Designing a nanobody against a DUF2812 domain-containing protein

Target, a DUF2812 domain-containing protein from Lactiplantibacillus plantarum: MQKRRFFLKGSAAEVAWLNRQAARGYQLTAIHGLSYQFKEVPQARQLIAEYMPQTTLQAMTTVFQPLTSYTFHDDMAVVYSTVALNNEWSIMINNTA

Starting nanobody (numbered sequentially along the chain): DVQLVESGGGLVQPGGSLRLSCAASGDTFSLIVMGWYRQAPGKQRELVATISDEGKTKYADSVKGRFTISRDNAKNTVYLQMNSLRPEDTAVYYCNALKMLRRLRVLDYWGQGTLVTVSS

The two are predicted to dock like this:
């Protein structure tokens, strides 16, 4: 499934819209310009977006796989990942052994 | 905070070897990825090799089979063994460490760099 929308990549509005698609069973798979690609899944997960330098993202892929990312001209990236991956890391950061 | 101290750079002939070291000190808990980047004059900084705290590695294609990254978690030290060096490996090599705070919030730490020159 494809939808064309204009958002600032990584903005709260974009993330809220992507999470509404996930609530309908459509998980983000790719972003190409204004085109958002989704797959229908039985249990789509909520996602987050984080900004980081492209070099940081390269190193982070040593330990995790994002849903997708979008690289800006200035070597910054926004990375989109599911709550399941973040829950494991968040549990560790939030003092749960 | 975290400080990274690099060593082992220098001048070497083509085909030679060098071993770089980078020791991390300070608040070193949760350094999930350590590694090396390099930057030649007039070029963008590029990833050379990374290693996770669990031993997973990633290499640039240009160095696979010649460079080996390793890590001593007890010493918070990462090593880069560079074999079969070529003139195109000439660059400033930077140590990098990623500290995970929460979710995908990551702090980058960088060393000051060590010069590697491969020349006849």
């Amino acid at each position: 499934m494809q939808k064309r929308r204009f958002f600032l990549k990584g903005s709260a509005a974009e993330v809220a819209w992507l999470n509404r698609q996930a609530a309908r069973g459509y998980q983000l798979t790719a972003i190409h310009g204004l085109s958002y690609q989704f797959k229908e899944v039985p249990q789509a997960r909520q996602l987050i977006a984080e900004y980081m330098p492209q070099t940081t993202l390269q190193a982070m892929t040593t330990v995790f796989q994002p849903l997708t990312s979008y690289t800006f001209h200035d070597d910054m990236a926004v990375v989109y990942s599911t709550v399941a991956l973040n829950n494991e890391w968040s549990i560790m950061i939030n003092n749960t052994a | 905070d975290v400080q990274l101290v690099e060593s082992g750079g220098g001048l070497v002939q083509p085909g030679g070897s060098l071993r770089l070291s980078c020791a991390a000190s300070g608040d070193t808990f949760s350094l999930i990825v350590m590694g090396w980047y390099r930057q030649a004059p007039g070029k963008q900084r590029e990833l050379v090799a990374t290693i996770s705290d669990e031993g997973k590695t990633k290499y640039a294609d240009s160095v696979k089979g010649r460079f080996t990254i390793s890590r001593d978690n007890a010493k918070n030290t990462v090593y880069l063994q560079m074999n079969s060096l070529r003139p195109e490996d000439t660059a400033v090599y930077y140590c990098n460490a990623l500290k995970m705070l929460r979710r995908l919030r990551v702090l980058d730490y960088w060393g000051q760099g060590t010069l590697v020159t491969v020349s006849s």

Every structure and outcome here comes from computational prediction, and none has been measured in an experiment.

1. Q: What does K58N/R105H, in CDR2 and CDR3, do to the starting nanobody? A: Predicted affinity falls, so the starting design remains the template, meaning the best design so far. The binder's Lys58 hydrogen-bonds to the target's Thr61 and Gln58 backbone, while its Arg105 forms a salt bridge with target Glu50. The variant cannot be placed reliably on the target. Shorter, largely uncharged side chains may give up these links, but the trial cannot separate the two substitutions.

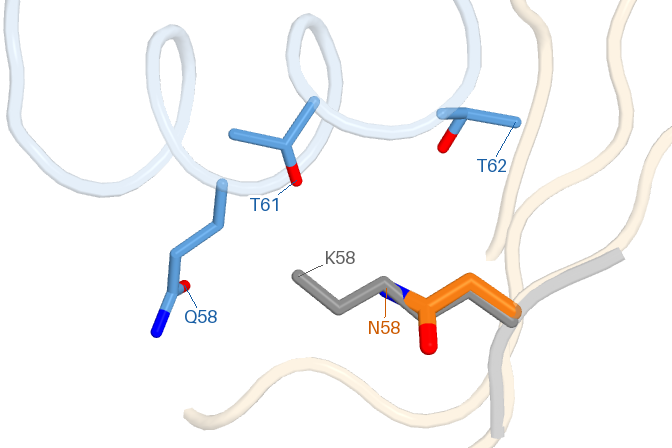
K58N beside target Gln58, Thr61 and Thr62, with the old side chain gray, the new one orange and the target's residues blue. Dashes in these pictures mark polar contacts in a single prediction; the description keeps to bonds found in a majority of the models.

2. Q: How does D53N in CDR2 fare? A: The variant is expected to be a stronger binder and becomes the template. The binder's Asp53 has no consistent partner, whereas Asn53 grazes target Met92. The nanobody also shifts, and its Ile32 now rests against that methionine. Removing a negative charge beside a hydrophobic residue may allow this closer fit.

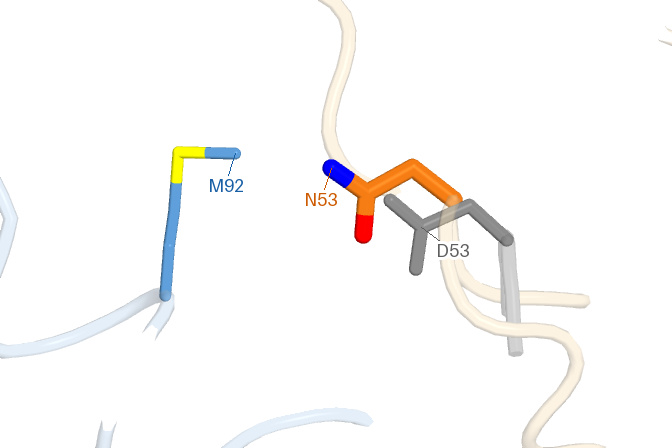
D53N shown with target Met92.

3. Q: What happens when E54D shortens the next CDR2 side chain? A: Predicted affinity is about the same, and the template is kept. The binder's Glu54 hydrogen-bonds to target Asn95, while Asp54, one carbon shorter, makes no lasting contact. That bond seems to contribute little.

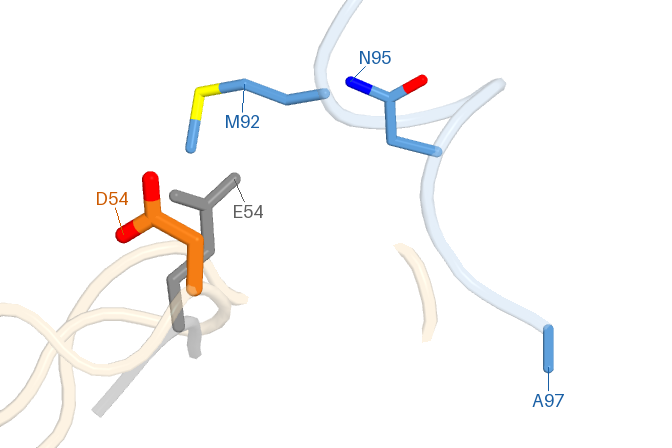
E54D near target Met92, Asn95 and Ala97.

4. Q: What follows from K56L, which trades a charge for a hydrophobic group in CDR2? A: It is predicted neither to stabilize nor to destabilize the complex, and is not adopted. Lysine and leucine both only brush target Thr62, probably too lightly for their chemistry to matter.

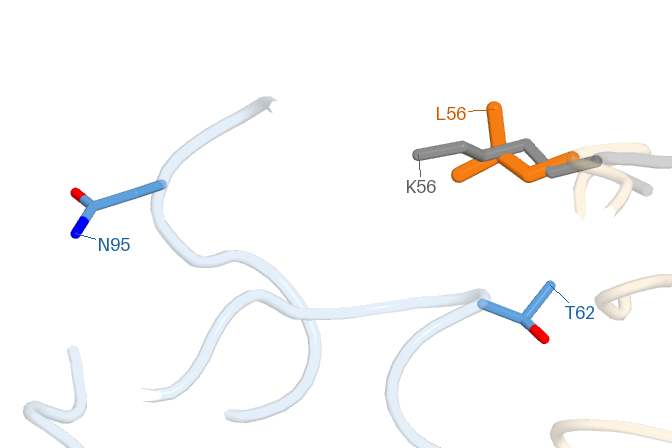
K56L with target Thr62 and Asn95.

5. Q: What is the effect of M100F in CDR3? A: Predicted affinity rises, and the substitution joins the template. The binder's Met100 only skims target Met60, but Phe100 lies against the target's Met60, Val63, Trp89, Met92 and Ile93. A broad, rigid ring plausibly fills this hydrophobic patch better than a flexible chain. Elsewhere, the binder's Leu101 backbone gains a hydrogen bond to target Trp89, its Val106 meets the same tryptophan, and its Ile32 exchanges target Met60 for Thr96.

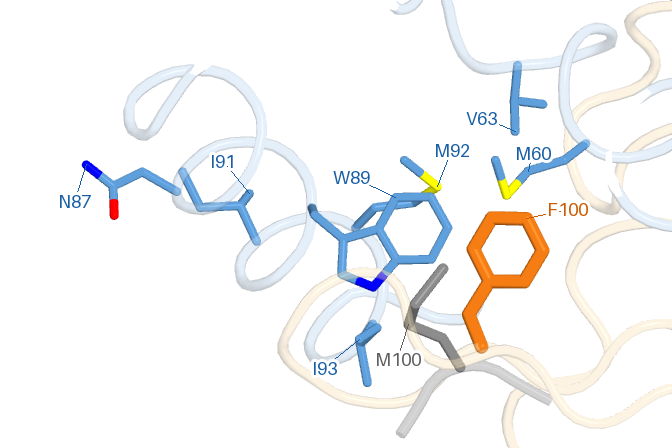
M100F among target residues including Met60, Val63, Trp89, Met92 and Ile93.

6. Q: How does the design respond to S30E/V33H in CDR1? A: It is expected to be a far weaker binder, and the template stands. In the template, binder Ser30 touches target Thr96, and binder Val33 sits against a target helix at Ala59, Thr62 and Val63. No dependable binding arrangement emerges for the variant. Histidine may be too bulky and polar for the valine's place, although the new glutamate could also be responsible.

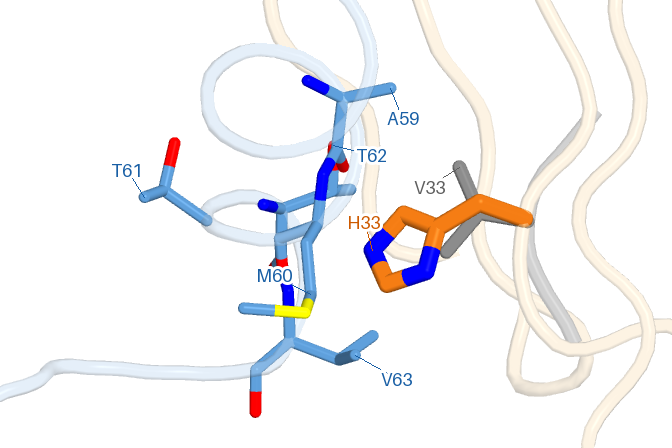
V33H, with the variant laid onto the earlier design's pose, beside target Ala59 through Val63.

7. Q: What comes of S30K/L104M, in CDR1 and CDR3? A: Predicted affinity hardly moves, so neither is kept. Binder position 30 swaps its contact with target Thr96 for packing against target Ile93 and a hydrogen bond to that residue's backbone. Like the leucine, binder Met104 touches the target's Ile48, Phe64 and Trp89, but it trades Glu50 for Val79 and Ser81. The new partners bring no evident net benefit.

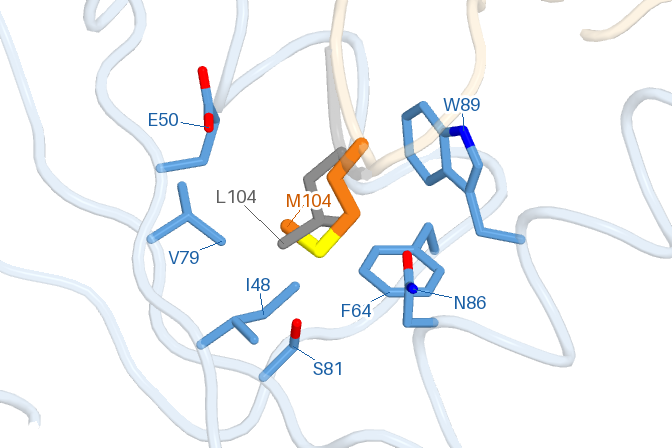
L104M with target residues including Ile48, Glu50, Phe64, Val79, Ser81 and Trp89.

8. Q: What about L104H/D108T, both in CDR3? A: The complex is predicted to be about as stable as before, and the template is unchanged. Binder His104 keeps the target's Ile48 and Trp89, loses Glu50 and Phe64, and hydrogen-bonds to Asn86. Binder Thr108 preserves the aspartate's hydrogen bond to target Thr56, though binder Val106 no longer touches that residue. The added polar contact may offset the lost packing.

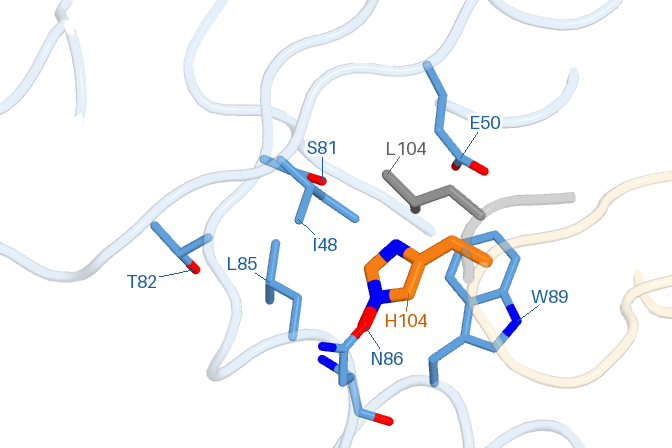
L104H with target residues including Ile48, Glu50, Asn86 and Trp89.

9. Q: What does F29L do in CDR1? A: The variant is expected to bind about equally well and is set aside. The binder's Phe29 rests on target Thr96, which the smaller Leu29 scarcely reaches. Meanwhile binder Ser30 gains a hydrogen bond to target Thr96 and binder Asp108 loses one to target Thr56, changes that may roughly cancel.

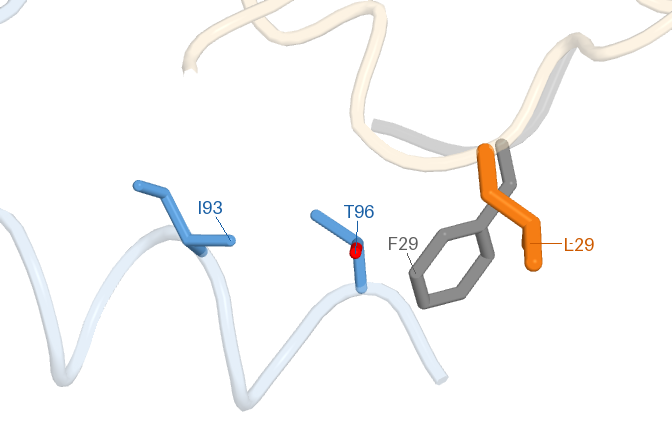
F29L beside target Ile93 and Thr96.

10. Q: How does N96Y/D108E, at the two ends of CDR3, turn out? A: The pair is predicted to stabilize the complex, and both enter the template. Where binder Asn96 only grazes target Ala59, Tyr96 packs against it and hydrogen-bonds to the target's Thr55 backbone. Binder Glu108 keeps the aspartate's bond to target Thr56, adds one to Thr55 and touches Pro53. Longer reach may help at either position, but neither is tested alone. The nanobody also repositions: among other changes, its Phe100 leaves target Met60 and picks up Leu85 and Asn86.

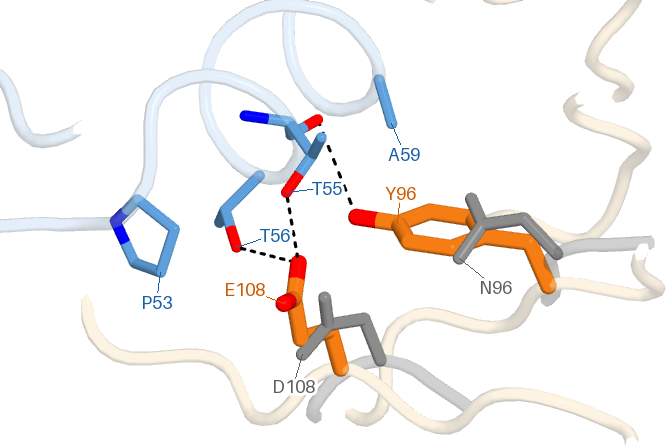
N96Y/D108E with target Pro53, Thr55, Thr56 and Ala59.

11. Q: What results from S30G/V106T, in CDR1 and CDR3? A: Predicted affinity rises, making this the template. Binder Ser30 has no stable contact at this stage, whereas the Gly30 backbone hydrogen-bonds to target Thr96. Binder position 106 moves from target Met60 to Thr56. The binder's Phe29 gains target Ala97 and its Ile32 gains Val63 and Met92, while its Tyr96 loses the Thr55 bond and its Phe100 leaves Leu85 and Asn86. Glycine's flexibility may let CDR1 settle closer, though the threonine's share cannot be separated out.

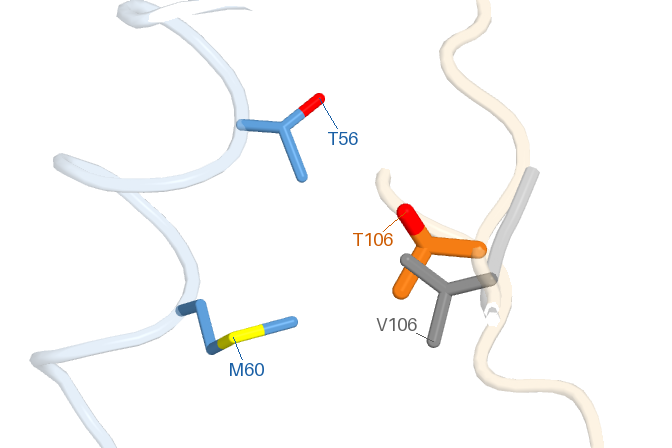
V106T beside target Thr56 and Met60.

12. Q: What happens with L98S/R103T in CDR3? A: Predicted affinity falls sharply, and both are dropped. The binder's Leu98 covers target Thr56, Ala59 and Met60, and its Arg103 leans on target Ile48. Neither small polar replacement holds a contact. The backbone hydrogen bonds from binder Gly30 and Leu101 also vanish, and binder Phe100 loses target Met92. Losing the leucine's hydrophobic bulk is a plausible cause, but this trial does not isolate it.

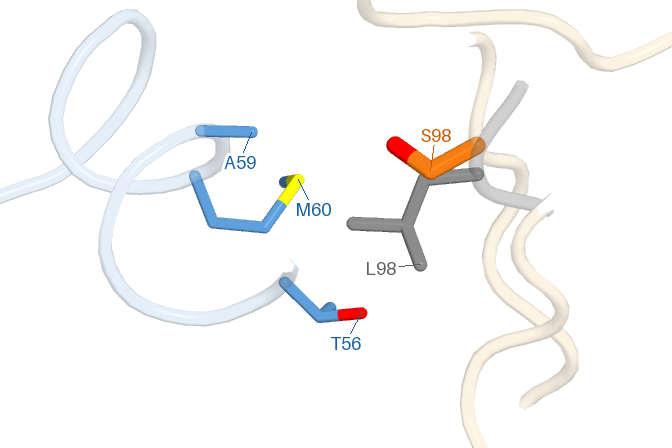
L98S with target Thr56, Ala59 and Met60.

13. Q: How does F29Y/L31M in CDR1 compare with the template? A: It is expected to be a comparable binder and is not carried forward. Binder Tyr29 retains the phenylalanine's contacts with target Ile93 and Ala97, gives up Thr96 and hydrogen-bonds to Asn94, apparently an even exchange. Binder position 31 only skims target Thr96 with either side chain.

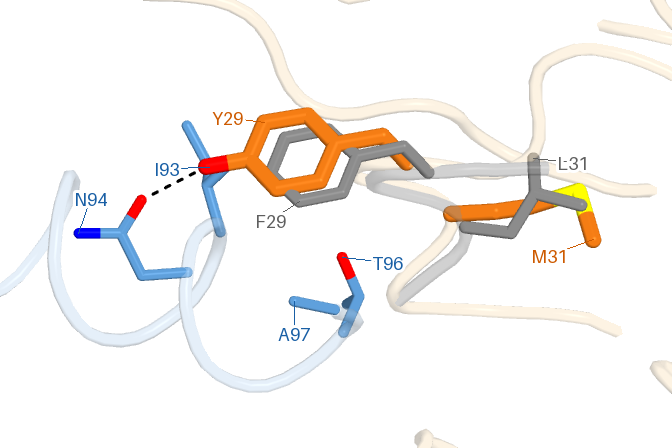
F29Y/L31M near target Ile93, Asn94, Thr96 and Ala97.

14. Q: What does V33A do in CDR1? A: It is predicted to destabilize the complex, so valine stays. Binder Val33 fits against target Ala59, Thr62 and Val63, while Ala33 makes only glancing contact with Ala59 and Val63. Despite some new packing elsewhere, the binder's Phe29, Gly30 and Ile32 lose contacts with the target's Thr96 and Ala97. Together with trial 6, this suggests a site sized for a compact, branched hydrophobic residue.

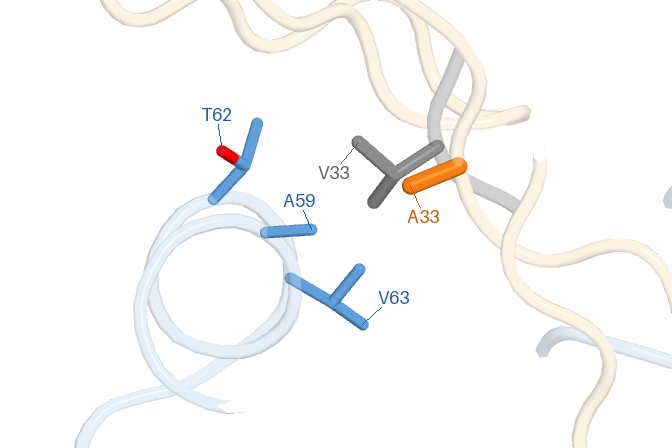
V33A beside target Ala59, Thr62 and Val63.

15. Q: What is the effect of R103K in CDR3? A: Predicted affinity stays level, and the template keeps arginine. Binder Arg103 lies against target Ile48, whereas Lys103 lightly touches the target's Ile48, Glu50, Ala84 and Trp89. Either long, positively charged side chain appears to be accommodated.

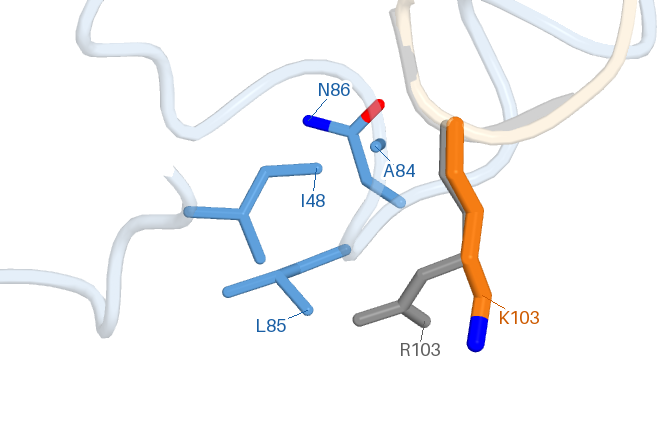
R103K with target Ile48, Ala84, Leu85 and Asn86.

16. Q: How does K56F/L101T, in CDR2 and CDR3, fare? A: The variant is expected to be a weaker binder and is discarded. Binder position 56 brushes target Thr62 and Val63 before and after, and binder position 101 keeps its backbone hydrogen bond to target Trp89. The contacts do not explain the decline.

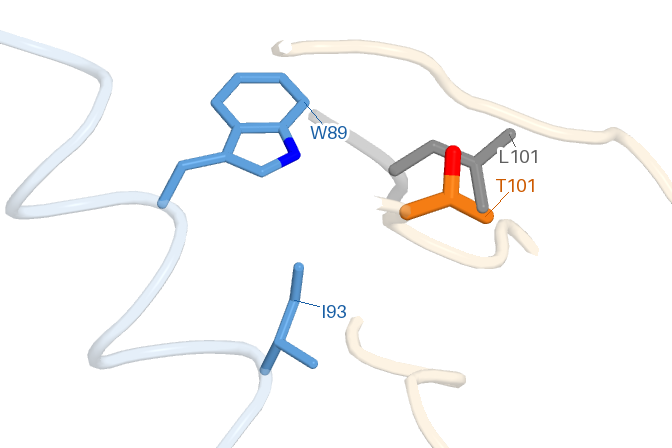
L101T beside target Trp89 and Ile93.

17. Q: What follows from Y96E/L101I in CDR3? A: The pair is predicted to destabilize the complex severely, and the template stands. Binder Tyr96 packs against target Ala59, but Glu96 only grazes the target's Thr55, Thr56 and Ala59. Binder Ile101 loses the backbone bond to target Trp89. The binder's Leu104 also leaves target Phe64 and Ser81, and its Glu108 stops packing against Thr56. An unpaired charge at position 96, or branching near the backbone at 101, could disturb the loop.

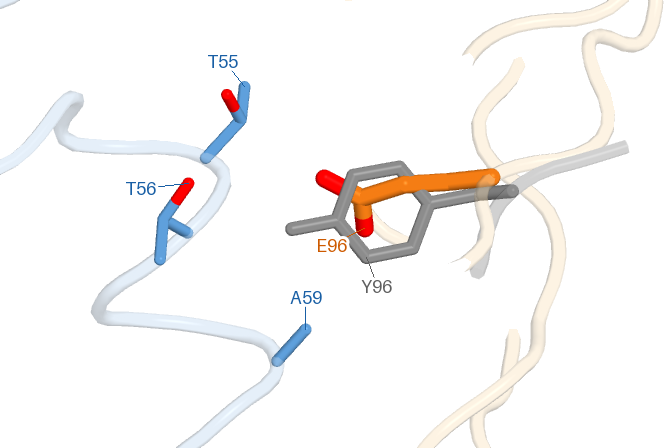
Y96E with target Thr55, Thr56 and Ala59.

18. Q: What happens when N53L makes this CDR2 position hydrophobic? A: Predicted affinity falls, so asparagine is retained. Binder Asn53 just reaches target Asn95 and Thr96, while Leu53 presses against Ile93 and Thr96. The binder's Ile32 and Glu54 gain target Trp89 and Met92, respectively, but its Gly30 loses the hydrogen bond to Thr96 and its Ile32 loses Val63 and Thr96. Leucine may make its contacts at the expense of CDR1.

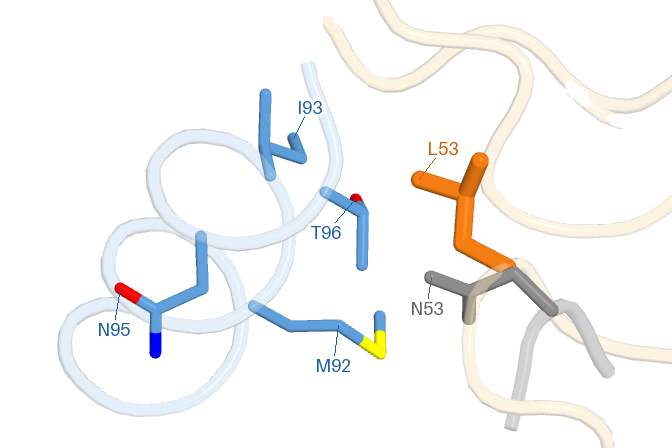
N53L near target Met92, Ile93, Asn95 and Thr96.

19. Q: What comes of N53T/E108Y, in CDR2 and CDR3? A: A weaker binder is expected, and neither substitution is kept. Binder Thr53, like the asparagine, makes only faint contact with target Thr96. Binder Tyr108 still touches target Pro53 but lacks the glutamate's hydrogen bonds to Thr55 and Thr56. Target Thr56 gains a bond from binder Tyr96 and loses contact with binder Thr106. The missing glutamate bonds are a likely cause, although N53T may contribute.

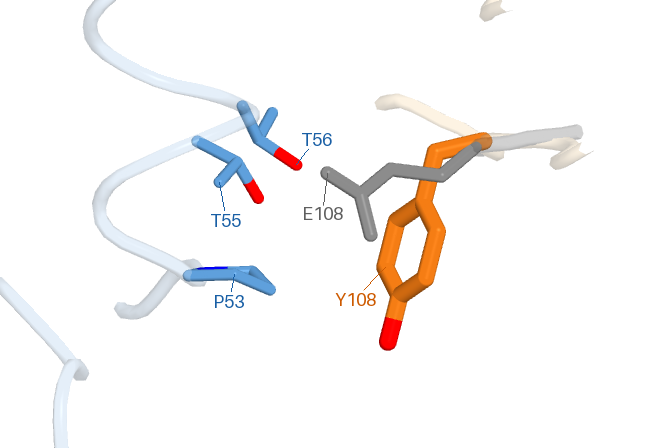
E108Y beside target Pro53, Thr55 and Thr56.

The best design overall is the template from trial 11. It carries S30G/D53N/N96Y/M100F/V106T/D108E and is expected to be a far stronger binder than the starting nanobody, with a confidently predicted interface.

Final sequence: DVQLVESGGGLVQPGGSLRLSCAASGDTFGLIVMGWYRQAPGKQRELVATISNEGKTKYADSVKGRFTISRDNAKNTVYLQMNSLRPEDTAVYYCYALKFLRRLRTLEYWGQGTLVTVSS

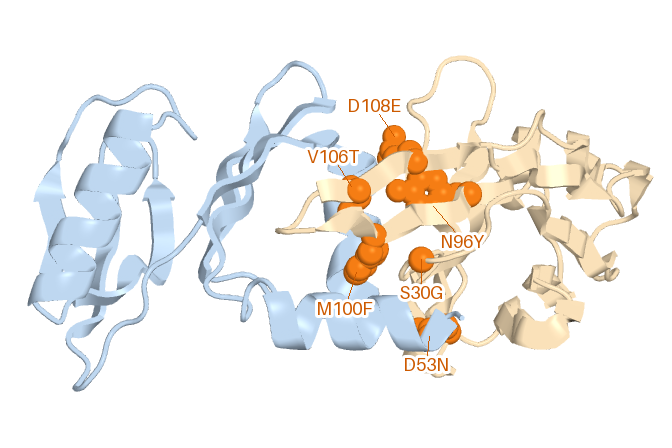
The whole final complex, with the target pale blue, the binder pale orange and the side chains that differ from the start as orange spheres.

Against this target, the predictions favor a hydrophobic center on the binder. Phe100 supplies an aromatic ring for the target's Val63, Trp89, Met92 and Ile93, while the binder's Val33 and Leu98 cover the helix around target Ala59. Binder Ile32 and Leu104 extend this packing. Single substitutions support phenylalanine at 100, valine at 33 and a neutral, polar asparagine at 53.

Around that center, the predictions favor binder Glu108 for hydrogen bonds to target Thr55 and Thr56, along with binder Tyr96, Gly30 and Thr106, though the evidence for these comes only from pairs. The modelled interface also retains hydrogen bonds from the binder's Tyr37, Thr50, Lys58 and Leu101 backbone. Binder positions 29, 54, 103 and 104 tolerate some variation.

The predictions disfavor alanine at binder position 33 and aspartate or leucine at 53. Paired trials also caution against histidine at 33, a negative charge at 96, a small polar residue at 98, tyrosine at 108, and the combinations K58N/R105H and K56F/L101T.